# Designing an antibody Fv against Protein L

The target is Protein L from Pseudomonadota: MAYYNDGKYLKQQTGAEFDVLHKPGQVAPHSGIYRCEVCSGSAVSTKGNPLPPQDHHEHRAYDNKPILWRLVVKAHYN

The starting Fv, numbered sequentially along each chain, is: VH: EVQLEESGPELVRPGTSVKISCKASGYTSKNTYIGWVKQRPGHGFEWIGDIALELVYATNNEKFRGKAILTADTSSSTAYMQLSSLTSEDSAVYFCAREELLEDSTIYWGQGTSVTVSS VL: DIVLTQAAFSNPVTLGASASISCRSSKSLTYSSGSSQLYWYLQKPGQSPQLLIYQASKLASGAPDRFSGSGSGTDFTLRISRVEAEDVGVYYCAQDDWYPYTFGGGTKLEIK

Backbone model:
Amino acid sequence: MAYYNDGKYLKQQTGAEFDVLHKPGQVAPHSGIYRCEVCSGSAVSTKGNPLPPQDHHEHRAYDNKPILWRLVVKAHYN
Amino acid sequence: EVQLEESGPELVRPGTSVKISCKASGYTSKNTYIGWVKQRPGHGFEWIGDIALELVYATNNEKFRGKAILTADTSSSTAYMQLSSLTSEDSAVYFCAREELLEDSTIYWGQGTSVTVSS
Amino acid sequence: DIVLTQAAFSNPVTLGASASISCRSSKSLTYSSGSSQLYWYLQKPGQSPQLLIYQASKLASGAPDRFSGSGSGTDFTLRISRVEAEDVGVYYCAQDDWYPYTFGGGTKLEIK
Repeated sequence: MAYYNDGKYLKQQTGAEFDVLHKPGQVAPHSGIYRCEVCSGSAVSTKGNPLPPQDHHEHRAYDNKPILWRLVVKAHYN
Repeated sequence: EVQLEESGPELVRPGTSVKISCKASGYTSKNTYIGWVKQRPGHGFEWIGDIALELVYATNNEKFRGKAILTADTSSSTAYMQLSSLTSEDSAVYFCAREELLEDSTIYWGQGTSVTVSS
Repeated sequence: DIVLTQAAFSNPVTLGASASISCRSSKSLTYSSGSSQLYWYLQKPGQSPQLLIYQASKLASGAPDRFSGSGSGTDFTLRISRVEAEDVGVYYCAQDDWYPYTFGGGTKLEIK
């Protein structure tokens, strides 16, 4: 989970980019905060760079399911 | 039961392009991925890339960037792979494979599409 | 790229005997939990690959329970406890731990 203090600095938005489950190591299509779908941990990734790979963390409590990344906060530039 | 249906064999000339299809049957979701794999005799299997079927989000093996383009038609649950600038090195059997993320590893393979590049 | 190395042929085996097929990885595929992102496939003559084992040791749905997987680190083994004639084909290991995903060269099971 990503933490925040004041929601007025966040704009709610819909879009298909928030629905993609990314495999570990896939190139991030958007800069932002990504959330692991299995354990809810967060990571920051920059557009064009790989998302954290499979060795980033483990899911012992979840039958060792692989990491999957979902964009939850998209960084805005222009 | 058949989970994936690939298009039929292709005999094509060097320098041309070919587009092969992989239709997913049954229920699909935003978690459905279609992967593409090349098999040549004596060269084993090479992973080409994959695509999130309903979201049309593709990832390519860098080795195939510029050679293979992955697309999908969400209304027909069909993934496509276009191979360009064909050479004899592209003659192979091309498999698609279906994976459902967040489920126990259940991977289904299509029957394969033979592509033959000859003059 | 992670290289998976397999011998091209198994030692010939009689029907009903056990067989073992090895896969060696250029990089450790095992996490501290003991799990590994390693798969075993069987490709029978003229057919597409069939998943047998995932996470190095878990039996895939629909795979016969005479197949089992073991190993850790860089060394992995597929075992067939009672080889049947229908087990003839080429066995591949594969990994999806790192892009690009890669396959072993395949090991042909031979029955004498």

Every structure and binding outcome here is computed, not measured.

## The light-chain loops

What happens with light-chain D97I and Y101V, both in CDR-L3? Predicted binding is about the same, so the starting design stays. I97 rests against target Q54, which the aspartate only grazed, while V101 loses the tyrosine's faint contact with target K23. The two effects may cancel.

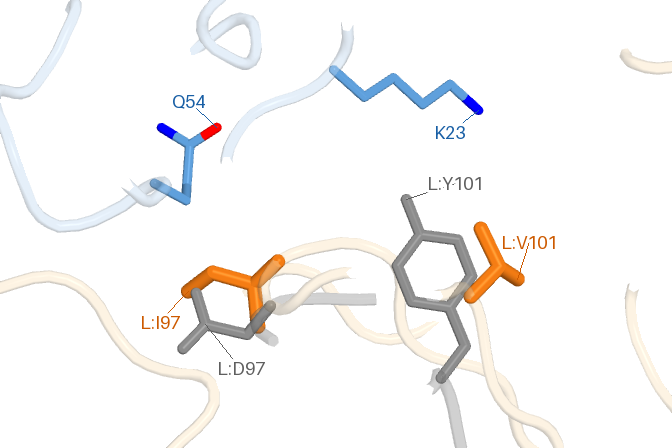
Light-chain D97I and Y101V with target K23 and Q54; close-ups show old side chains gray, new ones orange and target residues blue. Only one of the repeated predictions is pictured each time, with dashes for its possible hydrogen bonds; the text goes by what most predictions agree on, which may be fewer bonds.

How do light-chain S32G and Q37W fare in CDR-L1? Predicted binding is stronger, and this becomes the best design so far. G32 gives up the serine's hydrogen bonds to target E58, but W37 covers target Q54 as well as P66, which the glutamine already touched. Light-chain Y101 also gains a hydrogen bond to target K23. The broad indole may repay the lost bonds, though neither edit is tested alone.

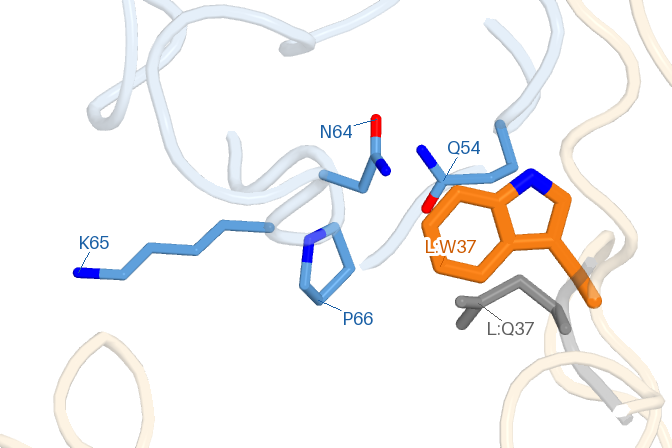
Light-chain Q37W with target Q54, N64, K65 and P66.

## CDR-H3 and its neighbours

What about heavy-chain L102R with light-chain G34S? The candidate underperforms in silico. The CDR-H3 leucine lay against target L21, E37 and L68. Arginine keeps L21 and forms a salt bridge with E37, but loses L68 and nears the like charge of target R70, a possible cost. Light-chain S34 adds only glancing contacts.

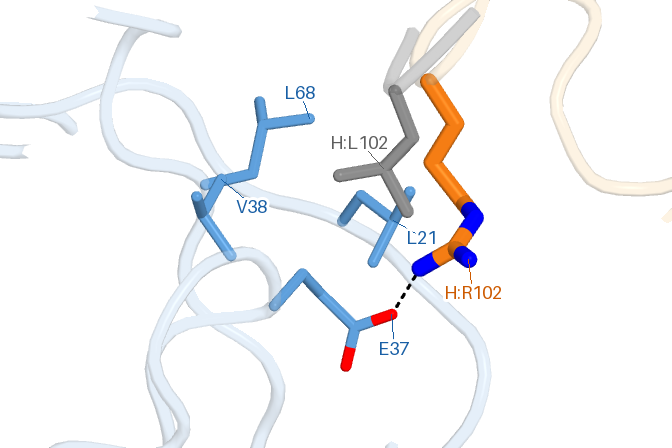
Heavy-chain L102R with target L21, E37, V38 and L68.

Where do heavy-chain A52Q and light-chain Y101I lead? Predicted affinity is far lower, and the complex cannot be placed reliably. Heavy-chain A52 had no lasting contact, whereas light-chain Y101 touched and hydrogen-bonded to target K23. Isoleucine cannot supply that bond, which may contribute.

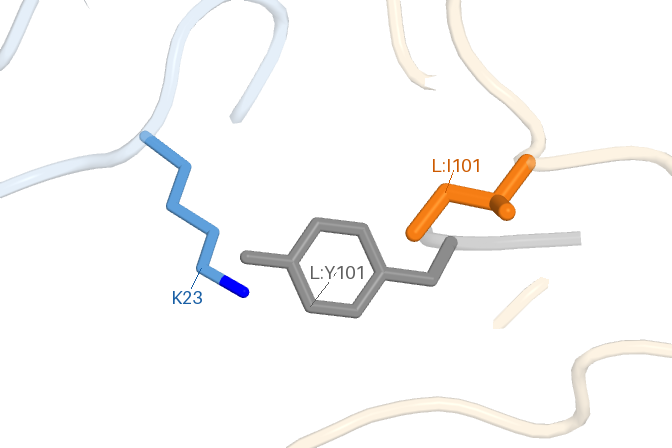
Light-chain Y101I with target K23.

What if heavy-chain A52Q and L102R return, joined by heavy-chain V56G and light-chain D97L? The modelled interface improves, and all four are carried forward. L97 replaces a backbone hydrogen bond to target Q54 with side-chain packing, and heavy-chain N31 gains a bond to the target L21 backbone. Heavy-chain Q52 and R102 merely brush the target, and G56 stays clear. Credit cannot be assigned, but the returning edits are evidently tolerated in this company.

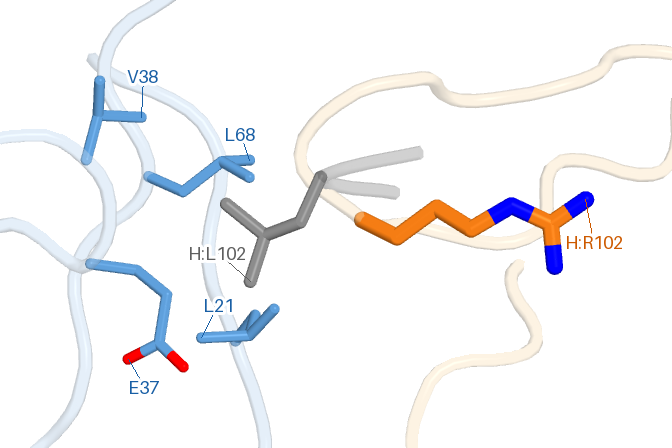
Heavy-chain L102R with target L21, E37, V38 and L68.

## Around target L21, K23 and Q26

How do heavy-chain Y33K and R102I combine with light-chain Y101Q? Predicted binding is far weaker, with no dependable arrangement to inspect. The replaced R102 and Y101 had only faint contacts, but Y33, in CDR-H1, hydrogen-bonded to the target L21 backbone and lay against target Q26. A flexible lysine probably reproduces that geometry poorly.

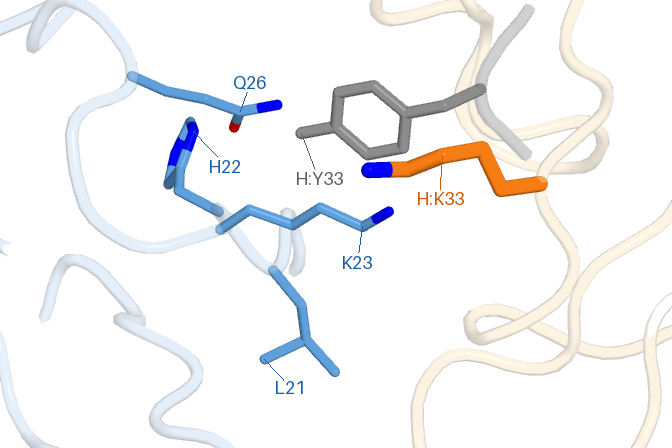
Heavy-chain Y33K with target L21, H22, K23 and Q26.

What follows from heavy-chain D50A and light-chain S35I? The pair is expected to reduce affinity. A50 loses a hydrogen bond to target Q26, and I35 turns one to target N64 into simple packing. Both partners are amides, which plausibly prefer polar neighbours.

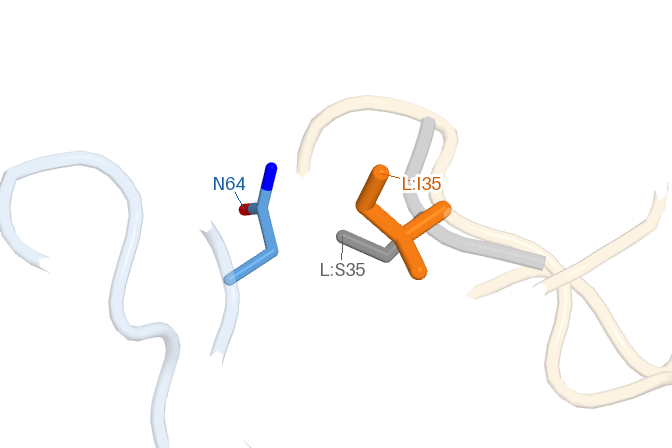
Light-chain S35I with target N64.

And heavy-chain L101I with light-chain G32S and G34S? The modelled interface deteriorates. Both serines hydrogen-bond to target E58, although light-chain S33 loses its backbone bond there. L101 spanned target L21, H22 and K23, while I101 retains only K23. Branching nearer the backbone may suit this surface less well.

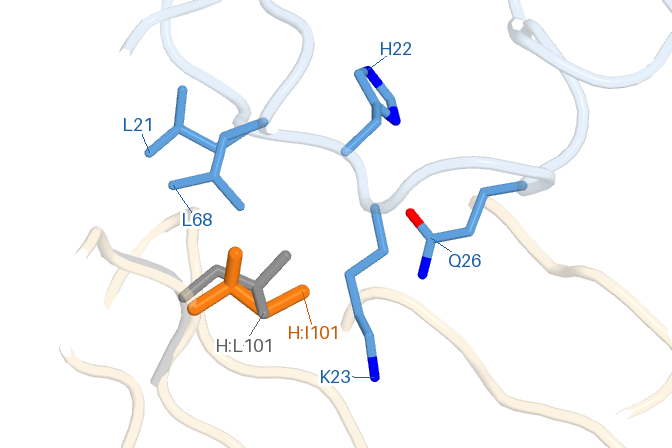
Heavy-chain L101I with target L21, H22, K23, Q26 and L68.

What do heavy-chain A58Y, E99W and D104Q do? The candidate underperforms by a wide margin in silico. E99 formed a salt bridge with target K23, whereas neither new aromatic holds on to the target. Q104 reaches target P66, and heavy-chain D50 pairs with K23 instead. Losing the original charge pair and accommodating bulky rings are both plausible costs.

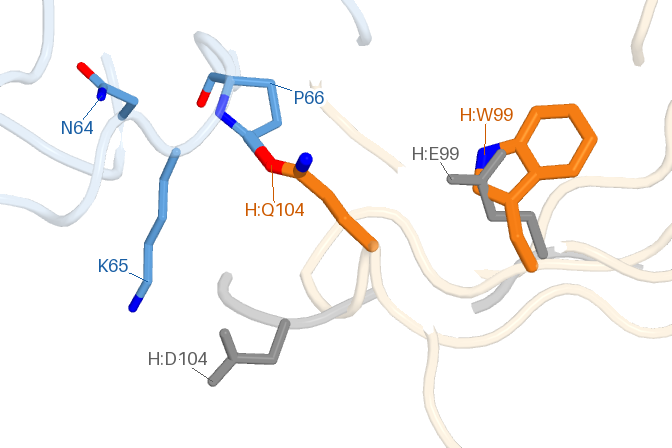
Heavy-chain D104Q and E99W with target N64, K65 and P66, the old binder laid onto the new pose.

What comes of heavy-chain L101G and light-chain Y99F? Predicted affinity drops sharply. F99 keeps target G25 and adds Q26, but G101 abandons target L21, H22 and K23. Heavy-chain E103 also loses its salt bridge with target K65. The missing leucine is the likelier cause, since glycine fills no space and can loosen a loop.

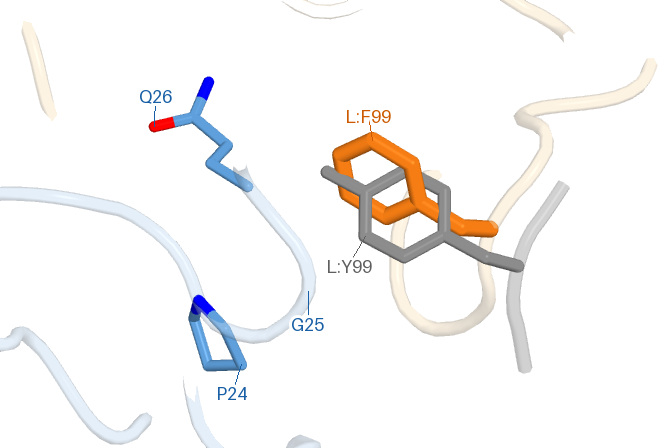
Light-chain Y99F with target P24, G25 and Q26.

How does the complex respond to heavy-chain Y33F and light-chain Q55S? Predicted binding is much weaker, and the binder's placement becomes uncertain. Y33 and Q55 hydrogen-bonded to the target backbone at L21 and N64, respectively. Phenylalanine lacks the hydroxyl, and serine probably lacks the reach, so either could be responsible.

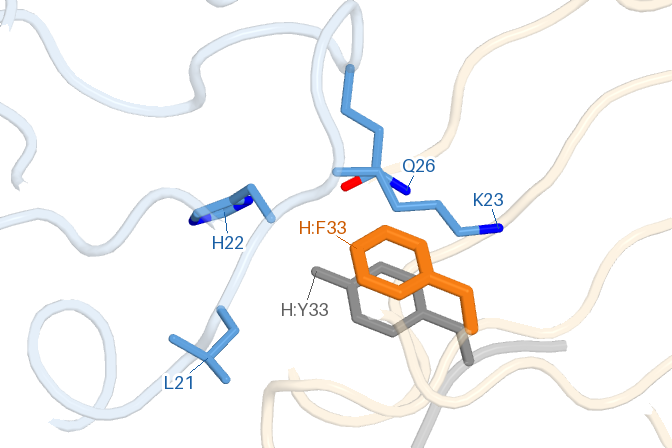
Heavy-chain Y33F with target L21, H22, K23 and Q26, the variant laid onto the earlier design's pose.

What about heavy-chain L55I, L101S and D104E with light-chain G34Y? These edits are expected to reduce affinity greatly, and no trustworthy complex emerges. Heavy-chain L55 touched target A16, while D104 and light-chain G34 were marginal contacts. A small polar serine seems a poor substitute for L101 across target L21 to K23, though the other edits may share the blame.

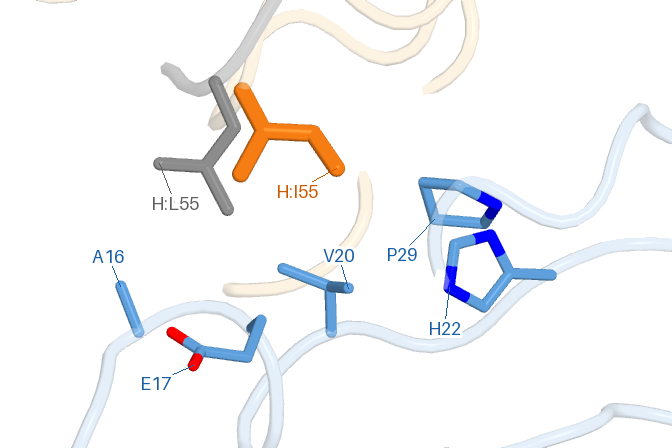
Heavy-chain L55I with target A16, E17, V20, H22 and P29, the variant laid onto the earlier design's pose.

What results from heavy-chain N31M with light-chain Q55Y and Y101Q? The modelled interface deteriorates severely. M31 still touches target L21 but loses the hydrogen bond to its backbone. Y55 likewise loses the bond to the target N64 backbone, and Q101 loses faint contacts with target K23 and P24. Again, polar groups that meet the target backbone appear valuable.

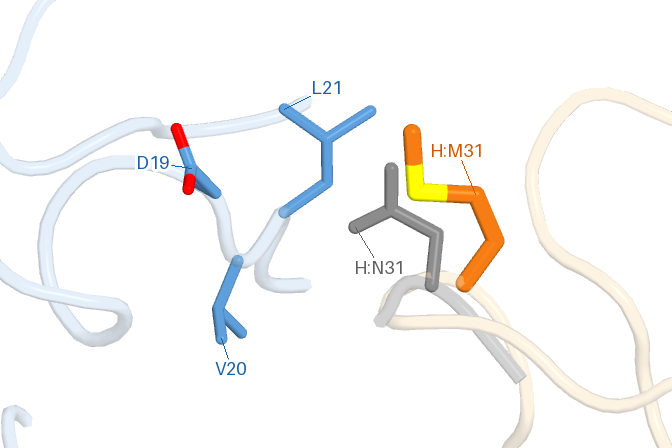
Heavy-chain N31M with target D19, V20 and L21.

## The broader contact surface

How do heavy-chain Y57Q and E103F fare alongside light-chain L97G? Predicted affinity is lower. Y57 covered target V20, H22 and P29 and hydrogen-bonded to H30, but Q57 keeps only P29. F103 adds target E37 and L68 while surrendering the K65 salt bridge, and G97 scarcely reaches target Q54. The added nonpolar contact apparently cannot cover these losses.

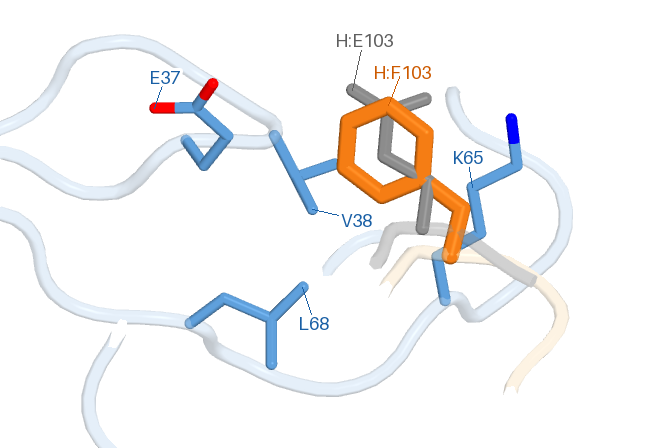
Heavy-chain E103F with target E37, V38, K65 and L68.

What happens with heavy-chain L101F and light-chain Y31D? Predicted binding is far weaker, and the model finds no convincing fit. Phenylalanine may be too bulky for the leucine's place against target L21 to K23. Light-chain Y31 lay across target D55, H57 and E58, so aspartate both removes a ring and risks repulsion from acidic neighbours.

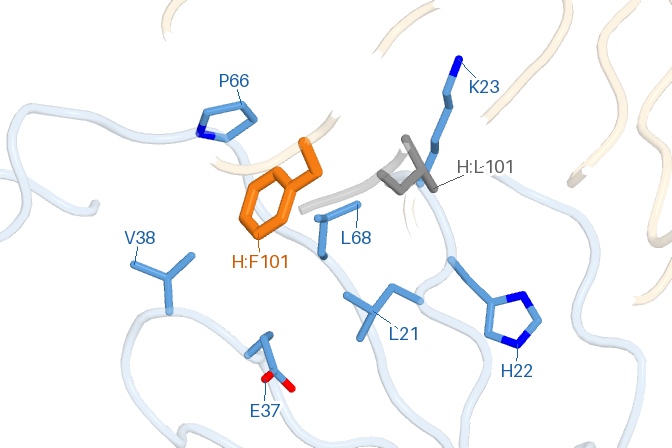
Heavy-chain L101F with target L21, H22, K23, E37, V38, P66 and L68.

Where do heavy-chain K30I and light-chain G34S take the design? It outperforms the best design so far in silico, and both edits stay. K30 touched target A16 and D19 but had already lost its starting salt bridge with D19. I30 contacts D19 and V20, the latter a natural nonpolar partner. S34 only skims target R60 and N64, which suggests, without proving, that the isoleucine matters more.

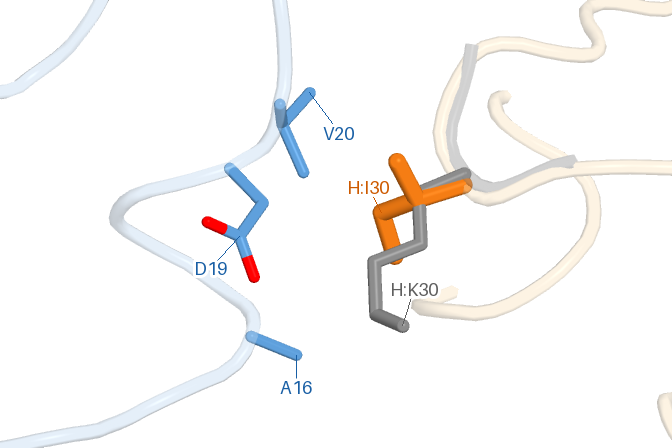
Heavy-chain K30I with target A16, D19 and V20.

What of heavy-chain A58I with light-chain S36A and W98Y? The combination is expected to enhance affinity and is carried forward. I58 grazes target V27 as alanine did, position 36 remains out of contact, and Y98 meets target D55 as tryptophan did. Heavy-chain D50 even loses its bond to target Q26. The contacts do not explain this gain.

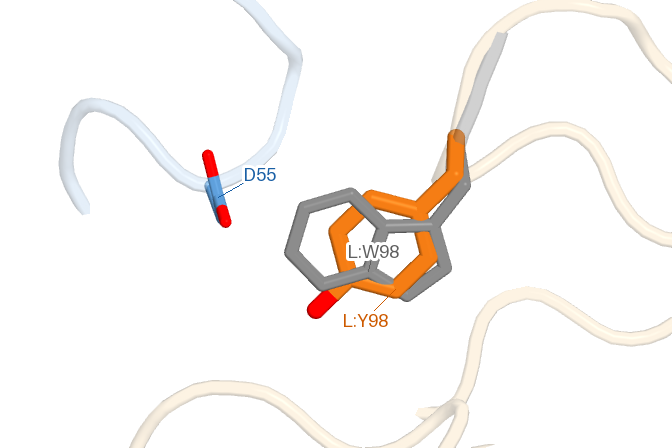
Light-chain W98Y with target D55.

How do heavy-chain D104L and T106E work with light-chain D96G? Predicted binding is weaker, so they are dropped. D104 and D96 only brushed target K65 and Q54, respectively, and none of the new residues engages the target. Light-chain S33, S34 and S35 lose hydrogen bonds to target E58 and N64, suggesting an indirect shift of CDR-L1.

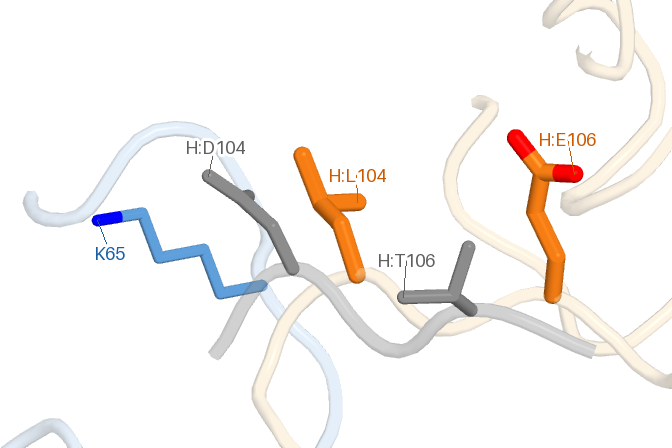
Heavy-chain D104L and T106E with target K65.

## What the target wants

The best design overall carries heavy-chain K30I, A52Q, V56G, A58I and L102R, with light-chain S32G, G34S, S36A, Q37W, D97L and W98Y. Its predicted binding is far stronger than the starting design's, with moderate confidence in the interface.

Its sequence is: VH: EVQLEESGPELVRPGTSVKISCKASGYTSINTYIGWVKQRPGHGFEWIGDIQLELGYITNNEKFRGKAILTADTSSSTAYMQLSSLTSEDSAVYFCAREELREDSTIYWGQGTSVTVSS VL: DIVLTQAAFSNPVTLGASASISCRSSKSLTYGSSSAWLYWYLQKPGQSPQLLIYQASKLASGAPDRFSGSGSGTDFTLRISRVEAEDVGVYYCAQDLYYPYTFGGGTKLEIK

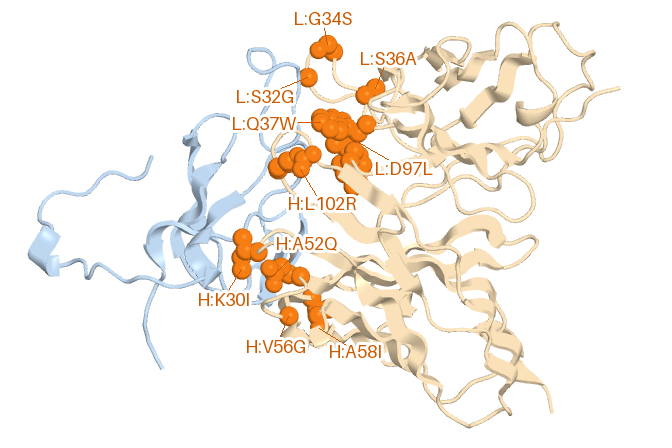
The final complex, with the target pale blue, the binder pale orange and side chains that differ from the start as orange spheres.

On the heavy chain, the predictions favor leucine at 101 against target L21 to K23, with N31 and Y33 bonding to the L21 backbone. They favor nonpolar I30 and aromatic Y57 around target V20, and acidic E99 and E103 opposite target K23 and K65.

On the light chain, they favor aromatic Y31 over target D55 to E58, and W37 and L97 against target Q54. Serines at 33 to 35 supply hydrogen bonds to target E58, R60 and N64, while Q55 reaches the N64 backbone.

The predictions discourage resizing or reshaping heavy-chain L101, removing backbone hydrogen bonds, trading these salt bridges for aromatic bulk, and placing an acid beside target D55 and E58. Because every candidate combines edits, these preferences remain inferences.